# Designing a minibinder for the sarcosine oxidase gamma subunit

The target is the sarcosine oxidase gamma subunit from Alphaproteobacteria.

Target sequence: MAAILARRGASAATIGEAMSADLPLGPRWIANGSIVVLGSGPGTWLAQREDVDPSWIGDLQGRLVGLASVSDQSGAYRVFWIEGSGARTLLQRGAAVDLDESAFPAGSVAFTVIAHLDVIIRRLEEADRYELAVYRSSAEAFVRWLSAARDGL

Starting binder: GSLAELNFEFFLKMPKEEQKEAASNFSSKELLEELKEYYKPPETYRYAKEYYEKELGIKLEEN

The predicted pose of the binder on its target:
């Protein structure tokens, strides 16, 4: 992952053009080939790619010189995928954010707390599928919570 | 808990001038609307608004 902070006068459109990706406005995600961009706050994004080493972040820094500040977040997070008809109900047991489809439709992102741990959650286009990123230091605790919550069903 | 403990660690660790610069592209009204959209639980919104006002020194317009 890479954090992206807009410089003065740089729009999401200008930054997106320079990095060849559409940047979301608001707490949403957009996939552009192998790169996914998450809106994390005003003028701020996280970009992620699954299939390459961190060298792509150095290339991104070069493309965005004068347009945005880029911070390497490689190795900060562990990523999980949860899917199935019970996924929302399971996650909602520990989530501070409303995960109902009306409040959290496909394409949504939340930077929030689940099971008392910091979690980045996004709802994928596929039905009942979520991607979750937790700090690497929290990953074991999160997996333990998931297992316990699942067994309690 | 404080909002500083919620997923903002990558942002909060950036120099405050870079945080201010990212926010500088928004009017006061636009920034308030953005904060409401990103931080929907009212307590989270109140903490985010306070951070921008006090730590970043950005005046946010009230209705």
């Amino acid at each position: 992952m890479a954090a992206i902070l807009a410089r003065r006068g740089a729009s999401a459109a200008t930054i997106g053009e320079a990095m060849s990706a559409d940047l979301p406005l608001g707490p949403r995600w957009i996939a552009n080939g192998s790169i996914v961009v998450l809106g994390s706050g005003p003028g701020t994004w996280l970009a992620q790619r699954e299939d390459v080493d961190p060298s792509w972040i150095g290339d991104l820094q070069g493309r965005l010189v004068g347009l945005a500040s880029v911070s390497d977040q490689s190795g900060a997070y562990r990523v999980f995928w949860i899917e199935g008809s019970g996924a929302r109900t399971l996650l909602q047991r520990g989530a501070a954010v409303d995960l109902d489809e009306s409040a959290f439709p496909a394409g949504s992102v939340a930077f929030t707390v689940i099971a008392h741990l910091d979690v980045i959650i996004r709802r994928l286009e596929e039905a009942d599928r979520y991607e979750l990123a937790v700090y690497r230091s929290s990953a074991e605790a999160f997996v333990r919570w998931l297992s316990a919550a699942r067994d309690g069903l | 808990g404080s909002l500083a403990e919620l997923n903002f660690e990558f942002f909060l660790k950036m120099p405050k001038e870079e945080q201010k610069e990212a926010a500088s592209n928004f009017s006061s009204k636009e920034l308030l609307e953005e904060l409401k959209e990103y931080y929907k639980p009212p307590e989270t919104y109140r903490y985010a608004k306070e951070y921008y006002e006090k730590e970043l020194g950005i005046k946010l317009e009230e209705n």

Every structure and binding effect described here is a computed prediction, not a measurement.

## The second helix and nearby loops

The first trial is Ala22→His/Phe26→Tyr. The binder's Ala22 rests on target Leu5 and shares a backbone hydrogen bond with Ala6, while its Phe26 covers target Pro42 and Gly43. The predicted effect is strongly negative, and no reliable bound structure emerges. Both replacements add bulk and polarity, so either could disturb a close fit.

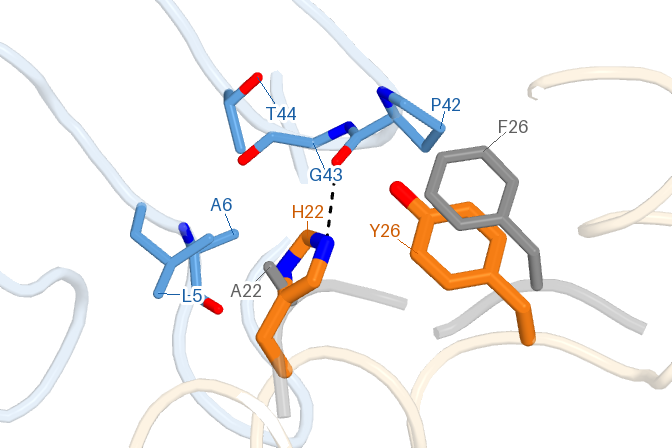
Ala22→His/Phe26→Tyr near target Leu5, Ala6, Pro42 and Gly43, with old side chains gray, new ones orange and target residues blue. The close-ups each come from a single predicted structure, whose polar contacts are dashed; some don't hold up in repeat predictions, and the text doesn't count them.

Gln19→Glu/Ala22→Gly changes the same alanine and a glutamine that only grazes target Leu5. This pair is far inferior by the score, with its placement uncertain. Glycine removes the methyl group and tends to loosen helices, though the new charge may also contribute.

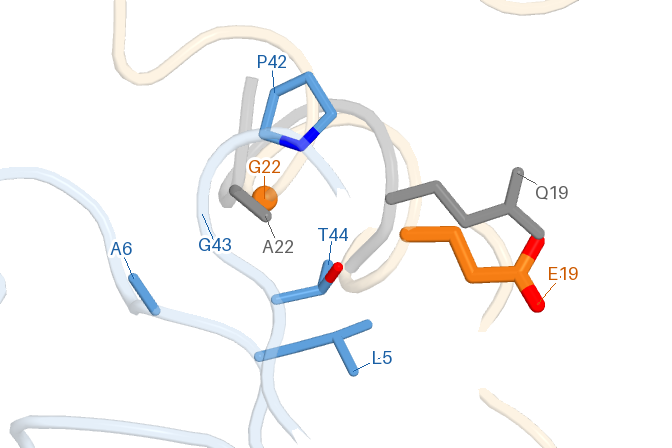
Ala22→Gly/Gln19→Glu, overlaid on the baseline pose near target Leu5 and Ala6.

Next comes Asn25→Leu/Lys40→Gln. Binder Asn25 hydrogen-bonds to the target backbone at Arg7 and Gly9 and leans on Arg8; Lys40 just brushes target Pro27. The variant underperforms in silico. Gln40 reaches target Val97 and Leu25 still meets Arg8, but leucine's side chain cannot make the hydrogen bonds, a likely cost.

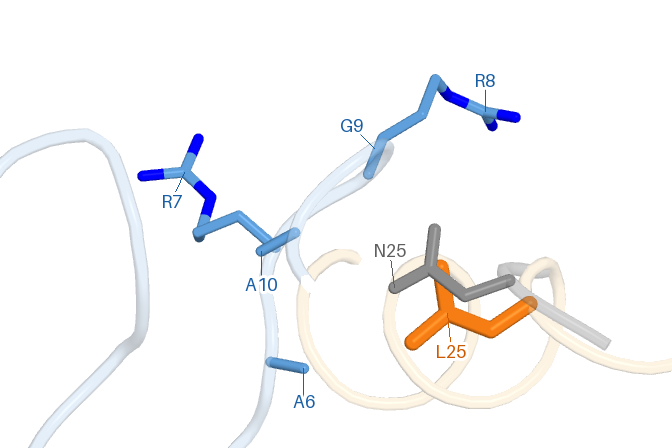
Asn25→Leu beside target Arg7, Arg8 and Gly9.

## Around the target's Gly26 and Pro42

In Glu5→Arg/Tyr38→Ser, the binder's Glu5 scarcely reaches target Asp118. Its Tyr38 lies across target Gly26, Pro27 and the stretch from Gly39 to Pro42, hydrogen-bonding to the backbone of Gly26 and Gly41. The result is much inferior by the score, with no dependable pose. Losing the ring is the likelier cause, since glycines and prolines leave a surface that suits a flat side chain.

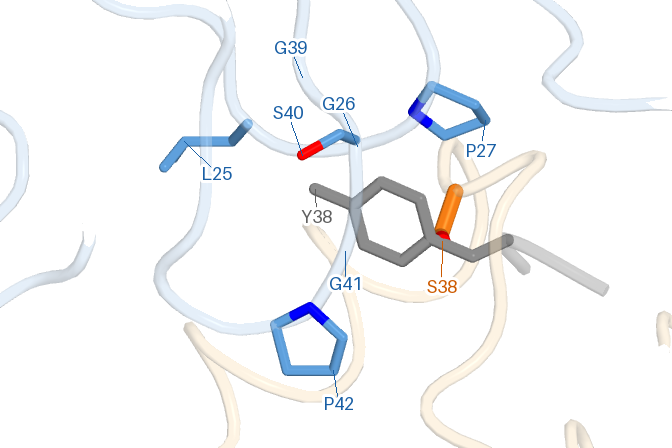
Tyr38→Ser, overlaid on the baseline pose by target Gly26, Pro27 and Gly39 to Pro42.

Ala22→Val alone enlarges the binder side chain on target Leu5. The predicted effect is neutral, so the baseline stays. Valine keeps Leu5 and adds target Gly43 and Thr44, but the backbone bond to Ala6 disappears and binder Phe11 leaves Leu5. Gains and losses may simply cancel.

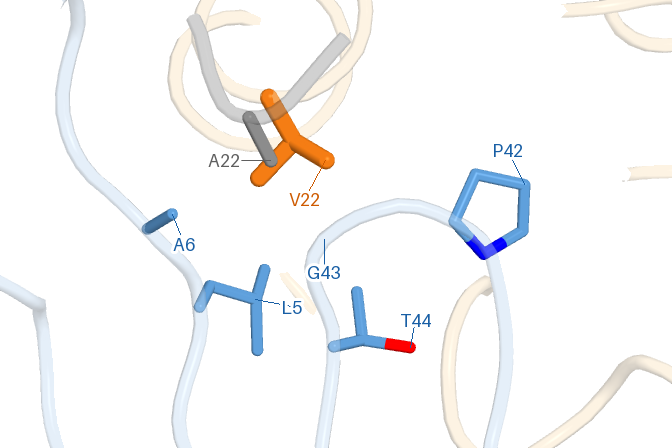
Ala22→Val among target Leu5, Ala6, Gly43 and Thr44.

Leu6→Tyr/Tyr38→Phe alters a binder leucine that skims target Asp118 and removes the hydroxyl that bonds to target Gly26 and Gly41. Together they underperform in silico. Phe38 covers the same surface, while Tyr6 meets target Ala96, Thr112 and Val113. The binder shifts, its Phe10 leaving target Leu46 and its Phe11 leaving Leu5 and Thr44. That rearrangement could explain the drop, but neither edit is isolated.

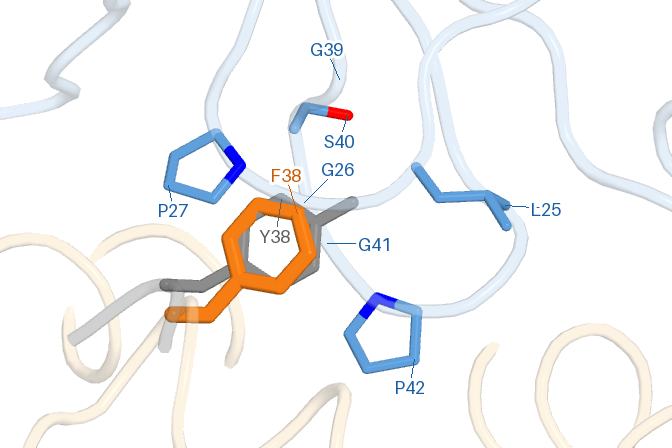
Tyr38→Phe against target Gly26, Pro27 and Gly39 to Pro42.

Glu9→Arg/Tyr38→Trp reverses the charge of a binder residue touching target Tyr135 and enlarges the ring beside target Pro42. The predicted effect is sharply negative, and the binder cannot be placed with confidence. Tryptophan may be too large here, although arginine could share the blame.

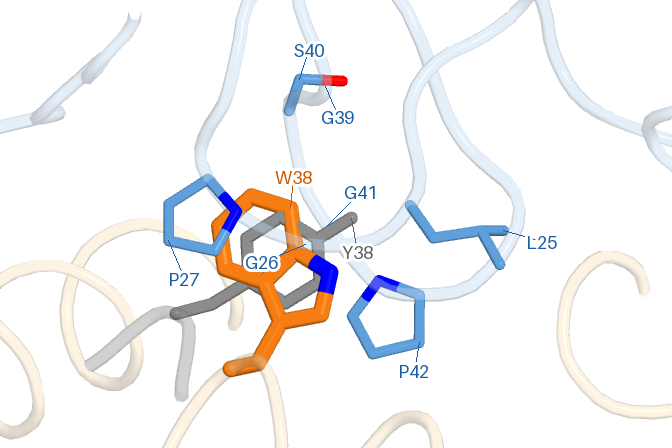
Tyr38→Trp near target Gly26, Pro27 and Gly39 to Pro42.

Phe26→Val, a single edit, replaces the binder's ring over target Pro42 and Gly43. It underperforms badly in silico and yields no trustworthy pose. Valine is hydrophobic too, so the ring's reach and shape probably matter, whether for covering the proline or for supporting the binder's own fold.

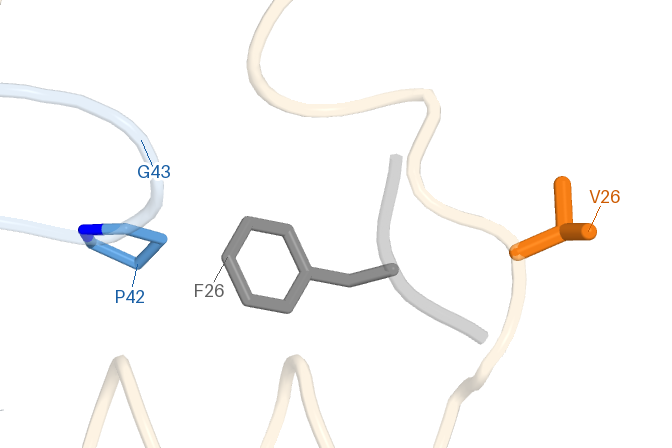
Phe26→Val, overlaid on the baseline pose at target Pro42 and Gly43.

## The first helix and the loop before it

Phe10→Arg/Lys40→Tyr edits the binder lysine near target Pro27 and a phenylalanine nestled among target Ala3, Ser40, Leu46, Gln73 and Phe111. The combination is inferior by the score. Tyr40 finds target Val97, and Arg10 retains only Phe111. A charge is plausibly unwelcome in this largely nonpolar spot.

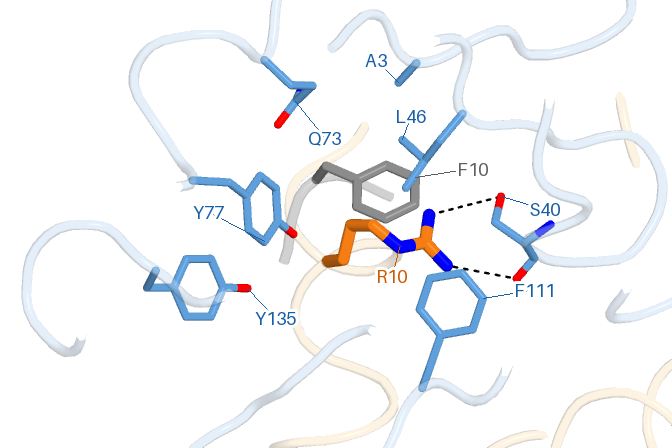
Phe10→Arg amid target Ala3, Ser40, Leu46, Gln73 and Phe111.

Leu6→Tyr now appears by itself, replacing the binder's faint contact with target Asp118. It ties with the baseline in silico and is not kept. The tyrosine lies on target Ala96, Val97, Thr112 and Val113, and the pose shifts. Binder Lys13 gains a salt bridge to target Asp118, but Asn7, Phe10 and Phe11 each give up some packing, which may offset the gains.

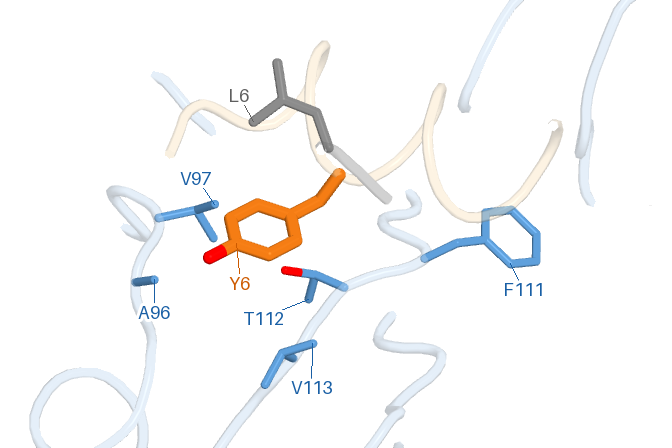
Leu6→Tyr by target Ala96, Val97, Thr112 and Val113, with the old binder overlaid on the new pose.

Phe10→Ala strips away the binder's ring between target Leu46 and Phe111. By the score, little changes, and the baseline stands. Alanine makes only glancing contacts, while binder Met14 picks up target Ser69. The contacts do not explain this tolerance, but it suggests the earlier arginine pair suffered from something beyond the missing ring.

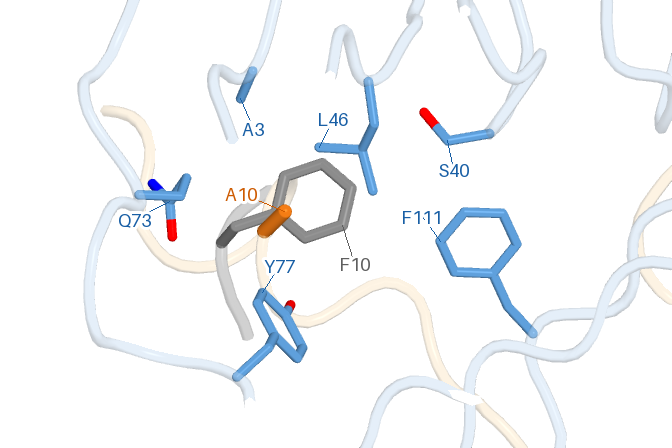
Phe10→Ala near target Ala3, Leu46, Gln73, Tyr77 and Phe111.

## The target's first strand and Pro42 loop

Ala22→Asp/Tyr52→Val changes the binder alanine on target Leu5 and a fourth-helix tyrosine at the fringe of target Pro42. The predicted effect is heavily negative, leaving no credible pose. Aspartate would press a charge against leucine, and losing the tyrosine might also weaken the binder's fold.

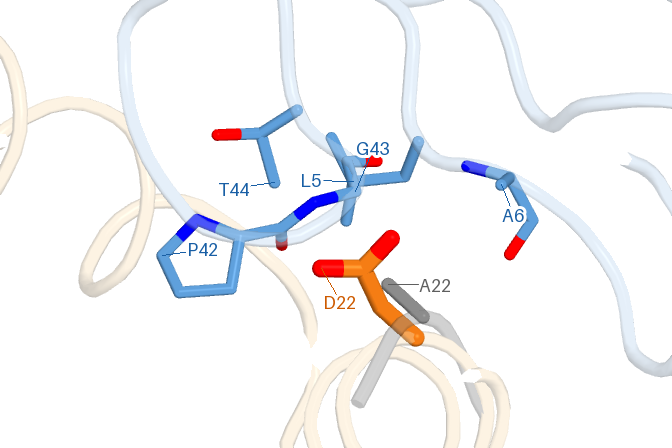
Ala22→Asp, overlaid on the baseline pose near target Leu5, Gly43 and Thr44.

Tyr38→Phe, this time alone, deletes the binder hydroxyl that bonds to the backbone of target Gly26 and Gly41. The variant outperforms in silico and becomes the baseline. The ring keeps all its neighbors. Elsewhere, binder Lys13, Gln19 and Pro41 gain target Tyr135, Leu5 and Ala96 respectively, while Asn7, Phe10 and Phe11 lose some packing.

Perhaps the hydrogen bonds never repaid the cost of pulling the hydroxyl out of water. Edits also need not add up: this one underperformed when paired with Leu6→Tyr, which was neutral alone.

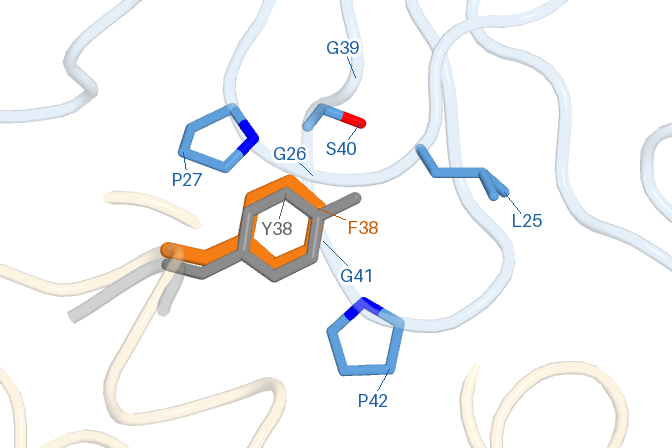
Tyr38→Phe on target Gly26, Pro27 and Gly39 to Pro42.

Leu6→Pro/Met14→Phe follows. In this baseline, binder Leu6 has no lasting target contact, and Met14 lies on target Ala3, Leu5, Ser69 and Ser71. The pair is superior by the score, and both edits are carried forward. Phe14 keeps methionine's partners and adds target Ile4 and Val70, while binder Asn7 regains Phe111 and a hydrogen bond to the Val119 backbone. The broad ring may cover these strands better, and Pro6, still off the target, may stiffen its loop. Their shares cannot be separated.

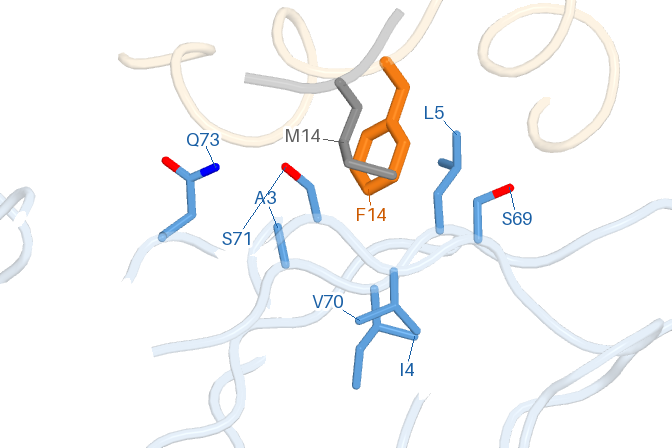
Met14→Phe across target Ala3 to Leu5 and Ser69 to Ser71.

Ala23→Leu enlarges a second-helix binder residue with no regular target partner. The predicted effect is negligible, and the edit is dropped. Leu23 reaches target Pro42 as binder Leu35 loses it, apparently trading one leucine contact for another.

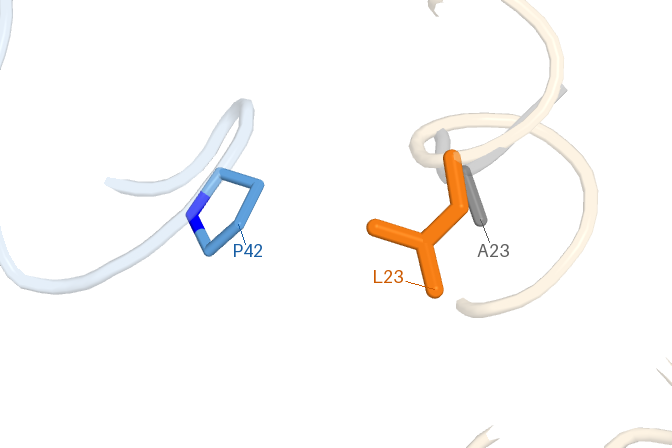
Ala23→Leu beside target Pro42.

## Near the target's Phe111 and Leu5

Phe10→Met replaces a binder ring that now touches target Ala3, Leu46, Tyr77, Phe111 and Ile120. It is level by the score, so phenylalanine stays. Methionine holds only Leu46 and Tyr77. Binder Pro6 gains target Phe111 and Asp118, and Asn7 swaps its backbone partner from Val119 to Ser40. As with alanine, the ring seems dispensable.

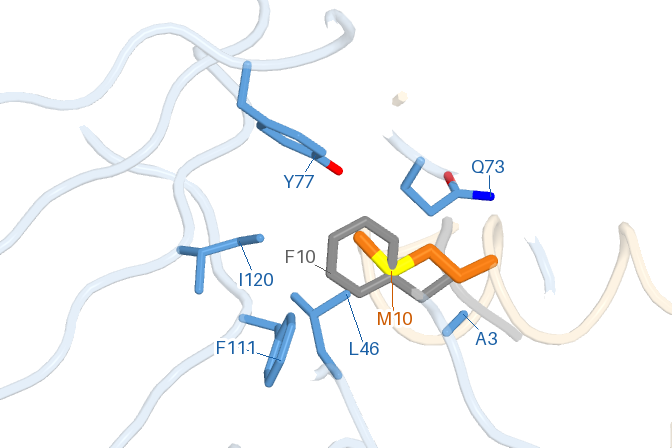
Phe10→Met among target Ala3, Leu46, Tyr77, Phe111 and Ile120.

Glu5→Asn/Glu53→Leu removes two binder charges, one barely reaching target Val113 and one, in the fourth helix, with no stable target contact. The variant is far inferior by the score. Asn5 only grazes target Phe111, and Leu53 stays clear of the target. Binder Asn7 loses target Asp118 and its Val119 hydrogen bond, and Glu9 leaves Tyr135. The methionine variant tolerated similar Asn7 losses, so the contacts hardly account for so large a fall.

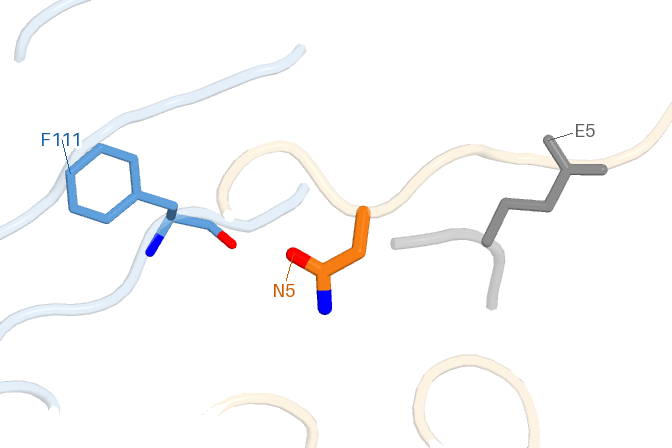
Glu5→Asn near target Phe111, with the old binder overlaid on the new pose.

Ala22→Arg puts a long, charged side chain where the binder meets target Leu5. Its predicted effect is negative. Arginine touches target Leu5, Ala6, Gly43 and Thr44 and hydrogen-bonds to the Pro42 backbone, but binder Phe11 loses Leu5 and Asn7 loses its Val119 bond. Fitting bulk and charge into this space probably costs more than the extra contacts return.

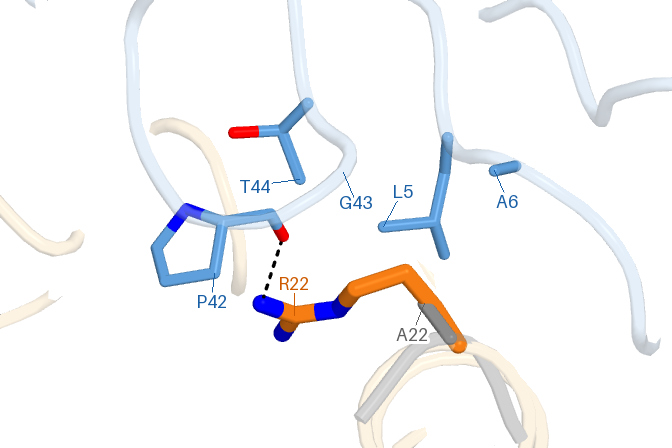
Ala22→Arg among target Leu5, Ala6 and Pro42 to Thr44.

## What this target wants

The best design carries Leu6→Pro/Met14→Phe/Tyr38→Phe. It is far superior to the start by the score, and its interface is predicted with confidence.

Final binder: GSLAEPNFEFFLKFPKEEQKEAASNFSSKELLEELKEFYKPPETYRYAKEYYEKELGIKLEEN

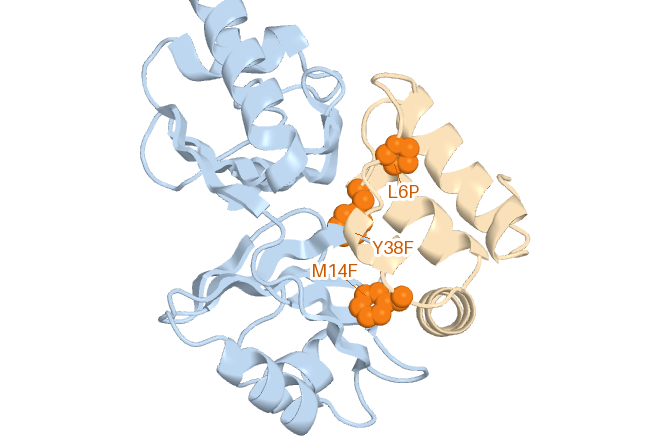
The final complex, with the target pale blue, the binder pale orange and side chains that differ from the start as orange spheres.

The predictions favor flat, nonpolar rings against the target's glycine- and proline-rich surface: binder Phe38 over target Gly26, Pro27 and Gly39 to Pro42, and binder Phe26 over Pro42 and Gly43. They also favor Phe14 across the strands bearing target Leu5 and Val70, at least alongside Pro6. Binder position 22 suits a small nonpolar residue, alanine or valine, while position 10 accepts alanine or methionine as readily as phenylalanine.

Polar contacts surround this packing. Binder Asn25 bonds to the target backbone at Arg7 and Gly9 and appears worth keeping. Binder Asn7 bonds to target Val119, and Glu21 and Glu37 form salt bridges with target Arg7 and Arg28, though these residues were never edited.

The predictions argue against shrinking binder Phe26 or putting arginine at position 22. On the weaker evidence of paired edits, they also disfavor serine or tryptophan at 38, arginine at 10, and glycine, histidine or aspartate at 22. Extra contacts alone are a poor guide, since they often displace existing ones without improving predicted binding.